The starting design is a nanobody set against a four-helix bundle protein from the Bacteroidota/Chlorobiota group. Structures and binding effects here are all computed, not measured. Residues are numbered sequentially along each chain.

Target: MDFREARELFEELSRTRQQELLADLIESAVRYARIRANWYLADPEGRREMEELRTRAHNALIDNFNILARNMRKEGEDIGWWQRLGQNRQRIGDFACYIHCILGLKAG

Starting nanobody: EVQLVESGGGLVQPGGSLRLSCAASGRTLSRLIVGWFRQAPGQEREFVALIFGRSGFTDYSDSAKGRFTISRDNAKNTVYLQMNSLKPEDTGVYFCAAVIISNLFTEYWGQGTQVTVSS

Predicted complex (target, then binder):
């Protein structure tokens, strides 16, 4: 997922009426992005040690995406974005990195 | 519309401590991500710490880890930066900033508070 795709997804999500669930999603995205960054910097032993933590954080992010999508659908909002994103592990991780990066870019 | 007012800056000796405050209005902290940034003369503004007002989740720069603690008081709608073991290189104007968690593209900034670490 490139920067433009991630930005467009976030702009679409930001318009949801499900603001509490969006907040949960954004928090889990930042948490996962931090763990993923540390994982990429680690040597193979460090990666093995972090694998369970990384998997749990990624699954929590996926769960928050699913919860948001189900509630948007229940309330009549469009969820075409969820089908387009898919539960692709790499694309979800790229979105999380985008969220974390725009927080850092605004800071500095 | 969010307004932020920093306070608590001052002059302190190396090794000393200061506590900065950032009072927010216009939105409750539960809707905000709040951060501290600093700028030394002739340098770019740099990230120090952030906090999610909703959950209390925090993140720190490498230079702040272990010495600084960001925290919140939702009842006072205020975010704090506790700075310990201060060094001359921590000198600068400290700004708090906020974004609304569902719209990360609009930033709100305080006026800044001066921190000077000198013997």
């Amino acid at each position: 997922m490139d920067f433009r795709e991630a930005r467009e997804l976030f702009e679409e999500l930001s318009r949801t009426r499900q603001q509490e669930l969006l907040a949960d999603l954004i928090e889990s995205a930042v948490r996962y992005a931090r763990i993923r960054a540390n994982w990429y910097l680690a040597d193979p032993e460090g990666r093995r040690e972090m694998e369970e933590l990384r998997t749990r954080a990624h699954n929590a992010l996926i769960d928050n995406f699913n919860i948001l999508a189900r509630n948007m659908r229940k309330e009549g909002e469009d969820i075409g974005w969820w089908q387009r994103l898919g539960q692709n592990r790499q694309r979800i991780g790229d979105f999380a990195c985008y969220i974390h990066c725009i927080l850092g870019l605004k800071a500095g | 519309e969010v307004q932020l007012v920093e306070s608590g800056g001052g002059l302190v000796q190396p090794g000393g401590s200061l506590r900065l405050s950032c009072a927010a209005s216009g939105r409750t902290l539960s809707r905000l991500i709040v951060g501290w940034f600093r700028q030394a003369p002739g340098q770019e503004r740099e990230f120090v710490a952030l906090i999610f007002g909703r959950s209390g989740f925090t993140d720190y720069s490498d230079s702040a880890k272990g010495r600084f603690t960001i925290s919140r008081d939702n009842a006072k709608n205020t975010v704090y930066l506790q700075m310990n073991s201060l060094k001359p290189e921590d000198t600068g104007v400290y700004f708090c900033a906020a974004v609304i968690i569902s719209n990360l593209f609009t930033e709100y900034w305080g006026q800044g508070t001066q921190v000077t670490v000198s013997s």

The binder's CDR2 loop lies along one target helix, with Arg54 pairing with the target's Glu20 and Asp24, Phe52 and Phe57 flanking its Glu27, and Asp59 pairing with its Arg34. From CDR3, Leu104 and Phe105 reach a greasy patch around the target's Phe10 and Ile102.

## Round 1: position 31

What does Arg31Ile, in CDR1, do to the interaction? Nothing notable, the prediction says. The arginine only grazes the target's Gln19 and the isoleucine finds no lasting partner, so the starting design stays.

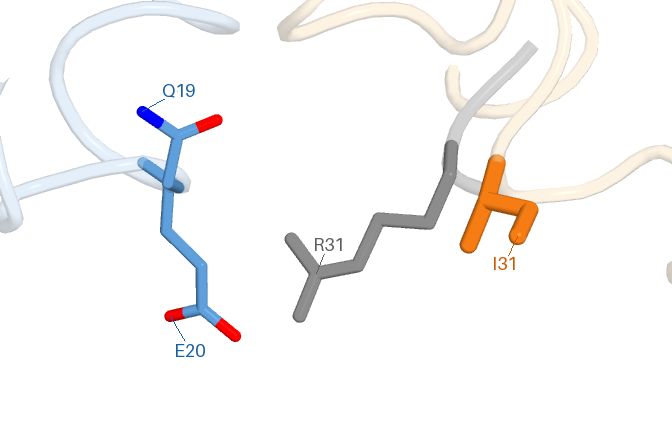
Arg31Ile, with the old side chain gray, the new one orange and the target's Gln19 and Glu20 blue. Each close-up shows one of several predicted models, with close polar atoms joined by dashes; the text follows the consensus of the predictions, so the two can differ.

## Round 2: positions 31 and 104

Is Arg31Lys/Leu104Gln neutral for binding? No, it is predicted to be very damaging, and the binder cannot be placed reliably. Leu104 normally nestles among the target's Phe10, Ile99, Ile102 and Leu103. A polar amide there seems likelier to hurt than lysine at peripheral position 31, though the swaps are not separated.

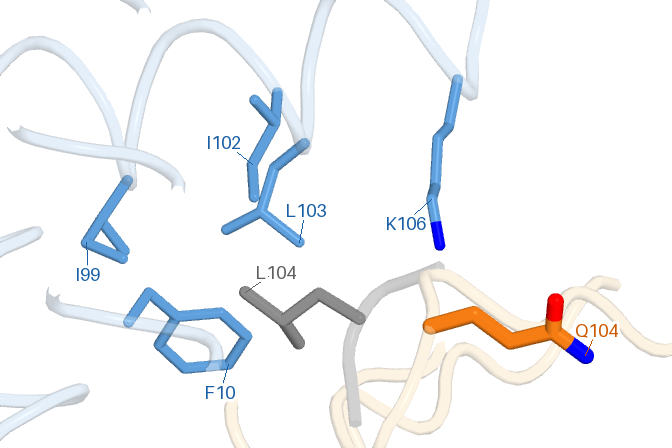
Leu104Gln, laid onto the earlier pose, near the target's Phe10, Ile99, Ile102 and Leu103.

## Round 3: position 53

What would you expect from Gly53Pro, in CDR2? Expect roughly unchanged binding. Where glycine has no regular partner, proline brushes the target's Ala23 and Glu27. The binder shifts, gaining contact with the target's Val30, Leu103 and Gly104 while its Leu104 leaves Phe10 and Ile99. The changes apparently cancel, and the swap is not kept.

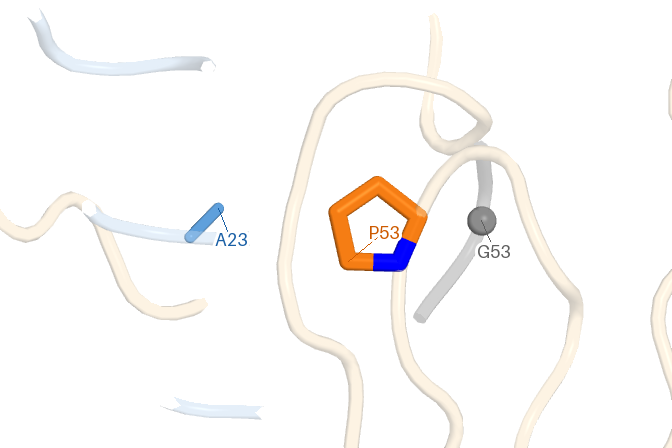
Gly53Pro by the target's Ala23, with the old binder laid onto the new pose.

## Round 4: position 101

Would Ile101Val, in CDR3, strengthen binding? No, predicted binding weakens and the pose becomes uncertain. Isoleucine rests on the target's Ala23 and Ile26. Valine is one carbon shorter, which may matter with these particular neighbours.

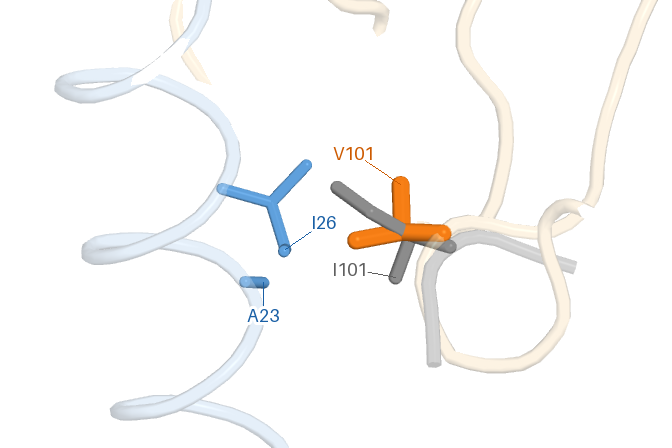
Ile101Val beside the target's Ala23 and Ile26.

## Round 5: positions 57 and 59

What does Phe57Pro/Asp59Leu do to the interaction? It loosens it greatly in the model, leaving no dependable pose. Phe57 lies against the target's Glu27 and Arg31, and Asp59 forms a salt bridge with its Arg34. Proline offers no broad flat face and leucine no charge, so either could be responsible.

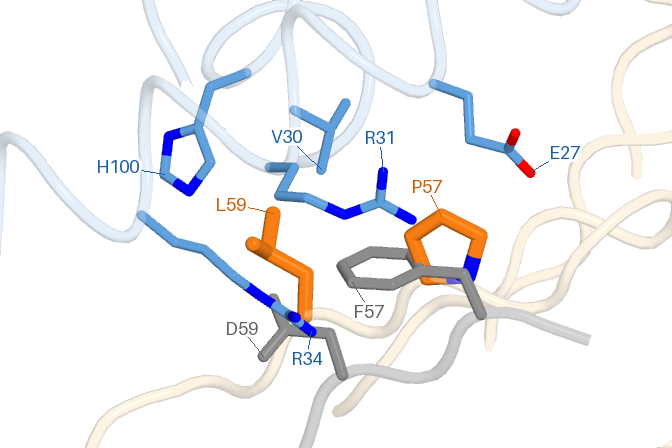
Phe57Pro/Asp59Leu near the target's Glu27, Arg31 and Arg34.

## Round 6: positions 57 and 59

Is Phe57Leu/Asp59His a neutral change? No, it is predicted to be detrimental, though less so than the previous pair, and the placement is again doubtful. The ring at 57 and the acid facing the target's Arg34 both disappear, and neither a branched chain nor an imidazole seems an adequate substitute in this pairing.

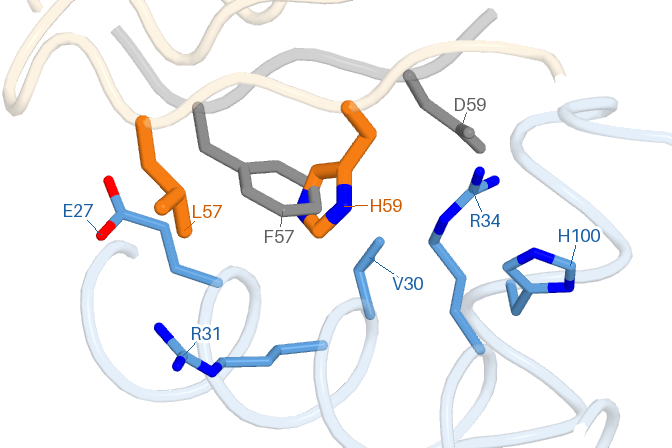
Phe57Leu/Asp59His near the target's Glu27, Arg31 and Arg34.

## Round 7: position 105

What would you expect from Phe105Glu? Expect binding to stay about level. The ring's packing on the target's Arg7, Phe10, Glu11 and Ile102 is lost, and the new acid sits near the like-charged Glu11. The contacts do not explain why this costs so little. The starting design remains the best design so far.

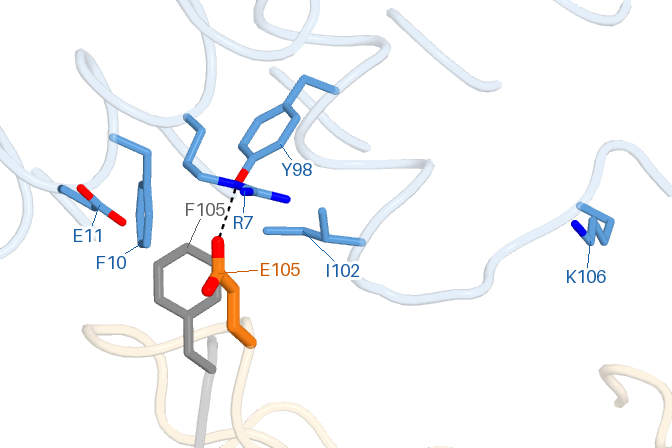
Phe105Glu beside the target's Arg7, Phe10, Glu11 and Ile102.

## Round 8: positions 31, 57 and 101

Would Arg31Ser/Phe57Tyr/Ile101Val make binding stronger? Yes, by prediction, and all three swaps are carried forward. Ser31 makes no lasting contact, Tyr57 still lies on the target's Glu27 and Arg31, and Val101 still covers its Ala23 and Ile26. These familiar contacts do not reveal the source of the gain. Valine, unfavorable alone, is evidently acceptable in this company.

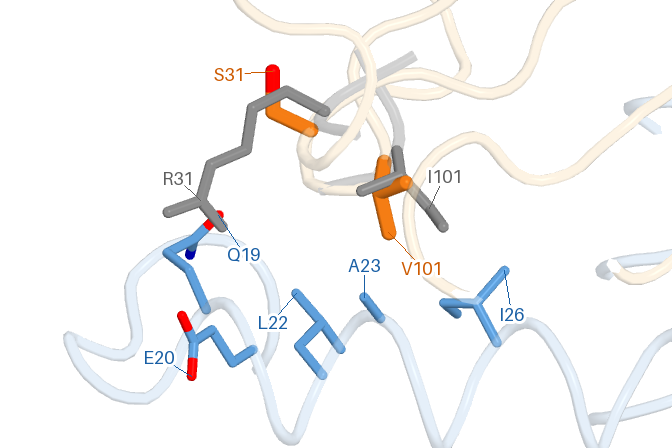
Arg31Ser and Ile101Val with the target's Gln19, Glu20, Ala23 and Ile26.

## Round 9: positions 52 and 59

How does Phe52Arg/Asp59Tyr affect the interaction? It sharply loosens the modelled interaction, and no trustworthy pose emerges. Phe52 covers the target's Ile26, Glu27 and Val30, a largely nonpolar spot that probably suits a charge poorly. Tyrosine at 59 also gives up the salt bridge to the target's Arg34.

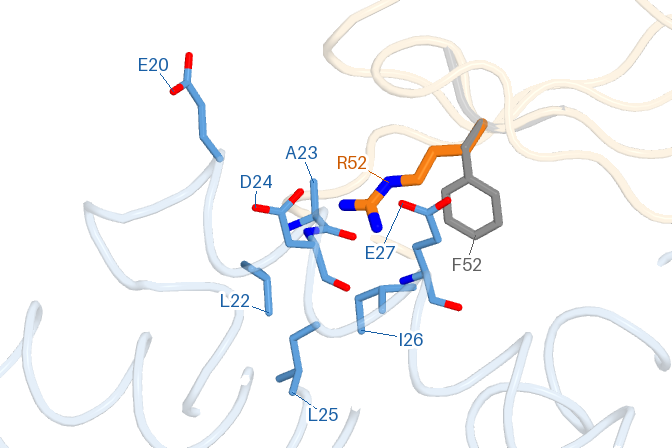
Phe52Arg, laid onto the earlier pose, near the target's Ala23, Ile26 and Glu27.

## Round 10: position 57

Is Tyr57Phe neutral? No, it is detrimental to predicted binding. Without its hydroxyl, the ring stays on the target's Arg31 but leaves Glu27. This isolates one of round 8's swaps and suggests that tyrosine's polar tip suits these charged surroundings, so Tyr57 stays.

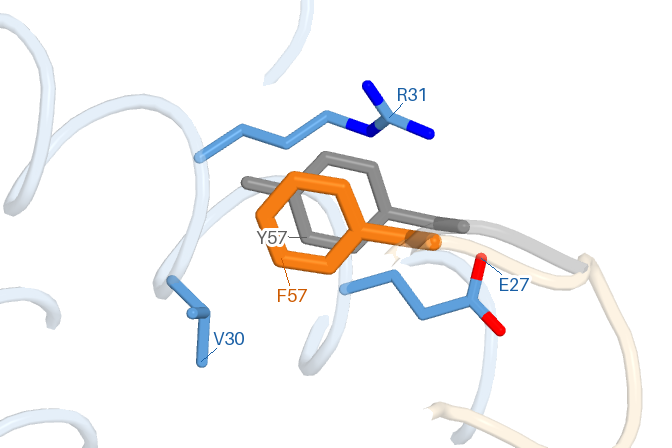
Tyr57Phe beside the target's Glu27, Val30 and Arg31.

## Round 11: positions 102 and 103

What would you expect from Ser102Pro/Asn103Asp, in CDR3? Expect stronger binding, probably, and the pair joins the best design so far. Ser102 by now only skims the target, whereas proline settles on its Leu22 and Ile26. Position 103 grazes the target's Phe10 either way. Elsewhere, the binder's Leu50 reaches Arg34 and its Leu104 leaves Phe10. Proline's packing and rigidity could explain the gain, but the aspartate may share the credit.

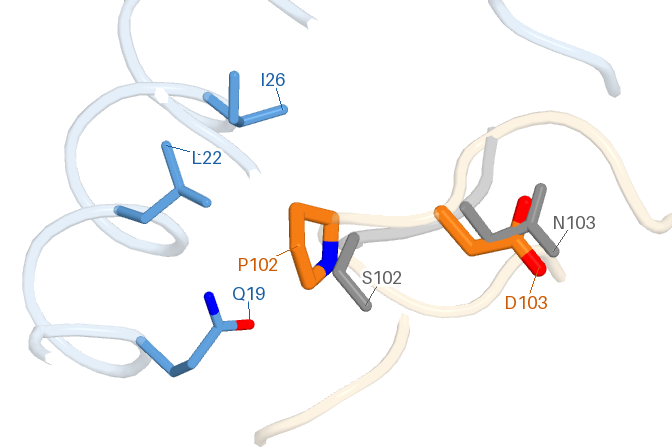
Ser102Pro/Asn103Asp near the target's Gln19, Leu22 and Ile26, with the old binder laid onto the new pose.

## Round 12: positions 52, 59 and 99

Would Phe52Ser/Asp59Tyr/Val99Arg strengthen binding? No, it is predicted to weaken severely, with no convincing docking. Serine cannot cover the target's Glu27, Val30 and Arg31 as Phe52 does, and the bridge to Arg34 goes again. In CDR3, a long charged chain replaces the valine touching the target's Gly104 and Leu105. Any of these could contribute.

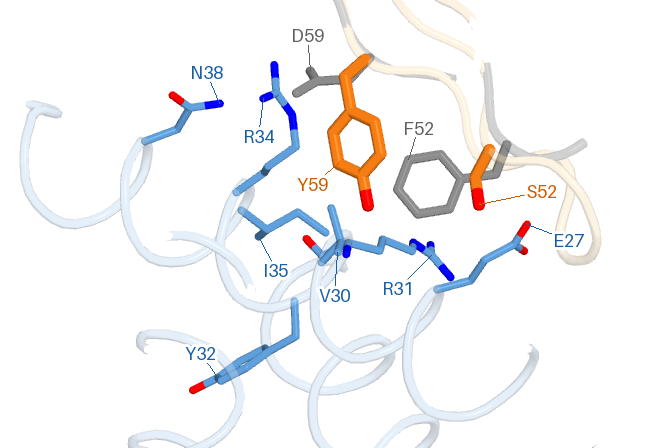
Phe52Ser and Asp59Tyr, laid onto the earlier pose, near the target's Glu27, Val30, Arg31 and Arg34.

## Round 13: positions 52 and 55

What does Phe52Asp/Ser55Lys do to the interaction? The prediction has it loosening drastically, without a settled pose. Aspartate replaces the ring with a negative charge beside the target's Glu27. Lysine might in principle pair with that glutamate, but it removes the serine hydroxyl already bonded there.

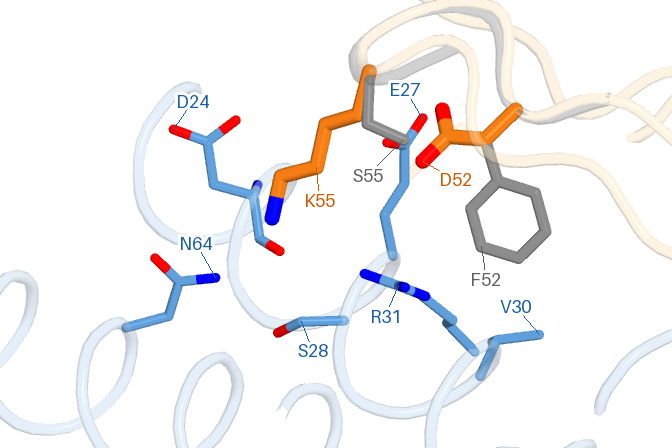
Phe52Asp/Ser55Lys, laid onto the earlier pose, near the target's Asp24, Glu27 and Val30.

## Round 14: position 55

Is Ser55Gly a neutral change? No, it is predicted to be beneficial, and it is kept. The hydroxyl's bond to the target's Glu27 goes, but the backbone bond remains. The binder's Gly56 and Tyr57 add backbone bonds to Glu27 while Arg54 loses its own, and Phe52 moves from the target's Arg31 to Ile26. Glycine's flexibility plausibly lets the loop curl around the carboxylate.

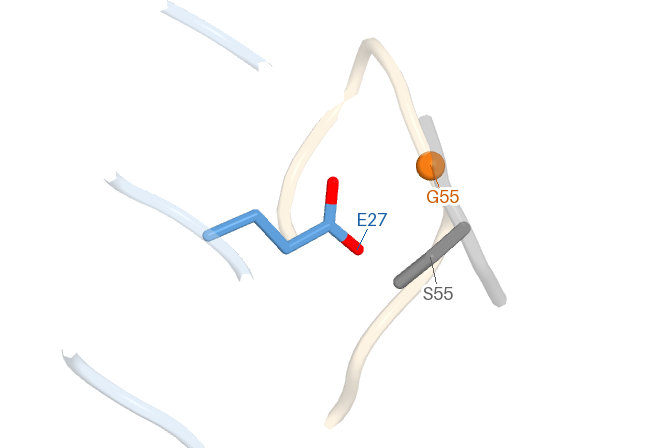
Ser55Gly beside the target's Glu27.

## Round 15: position 57

What would you expect from Tyr57Phe in this altered loop? Expect weaker binding, likely. Phenylalanine keeps the backbone bond and the packing on the target's Glu27 and Arg31, and even reaches Arg34, while the binder's Val99 and Glu107 pick up the target's Gly104. Those contacts do not explain the drop, but the hydroxyl is again preferred, and tyrosine stays.

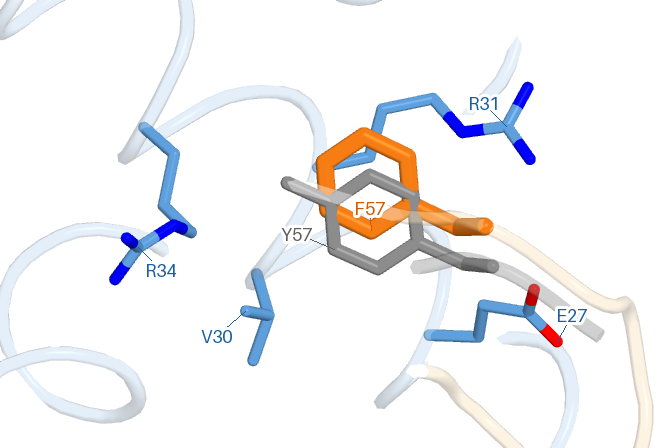
Tyr57Phe with the target's Glu27, Val30, Arg31 and Arg34.

## Round 16: position 31

Would Ser31Ile make binding stronger? Yes, the model says so, and the swap is kept. Unlike serine, isoleucine leans on the target's Gln19 and Glu20, and the binder's Ser30 now hydrogen-bonds to Glu20. The binder's Leu50 gains the target's Leu105, though Phe52 leaves Ile26 and Pro102 leaves Leu22. Isoleucine gained nothing in round 1, so the intervening swaps presumably bring CDR1 within reach.

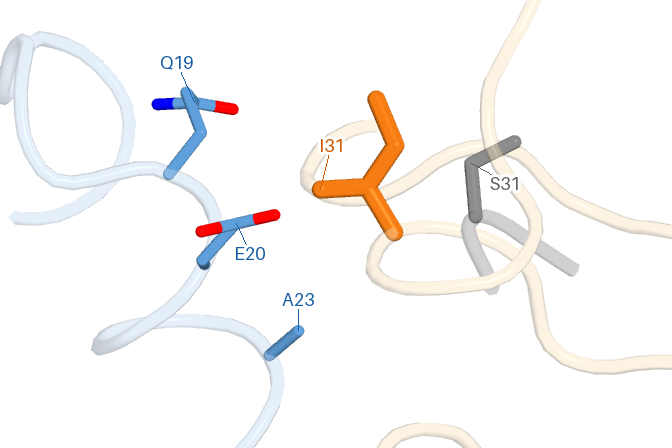
Ser31Ile beside the target's Gln19, Glu20 and Ala23.

## What the target wants

The best design overall carries Arg31Ile/Ser55Gly/Phe57Tyr/Ile101Val/Ser102Pro/Asn103Asp. It has a confidently modelled interface and is predicted to bind far better than the start.

Final nanobody: EVQLVESGGGLVQPGGSLRLSCAASGRTLSILIVGWFRQAPGQEREFVALIFGRGGYTDYSDSAKGRFTISRDNAKNTVYLQMNSLKPEDTGVYFCAAVIVPDLFTEYWGQGTQVTVSS

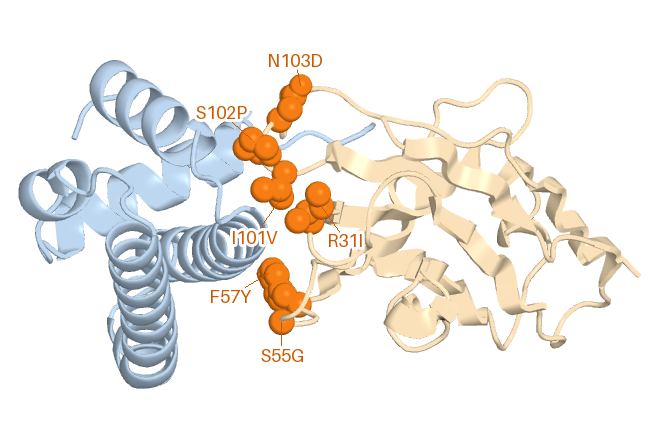
The final complex, with the target pale blue, the binder pale orange and side chains that differ from the start as orange spheres.

Along the target's charged helix, the predictions favor a CDR2 with Arg54 facing Glu20 and Asp24, a glycine at 55 that lets the backbone cradle Glu27, and Asp59 facing Arg34. Tyrosine twice beats phenylalanine at 57, and in the final model it hydrogen-bonds to Arg34.

Elsewhere they favor nonpolar side chains: Phe52 over the target's Val30, Val101 over Ala23 and Ile26, and Leu104 against Phe10, Ile102 and Leu103. The binder's Ile33, Phe37, Leu50 and Val99 gather around the target's Leu105. Pro102, which comes paired with Asp103, ends up on the target's Ser14 and Gln19, and Ile31 helps once the other swaps are in place.

The predictions argue against losing the ring at 52 or 57, the acid at 59 or the leucine at 104, although each loss is seen only alongside other swaps. Positions 53 and 105 look more forgiving, while the choices at 31 and 101 depend on the rest of the binder.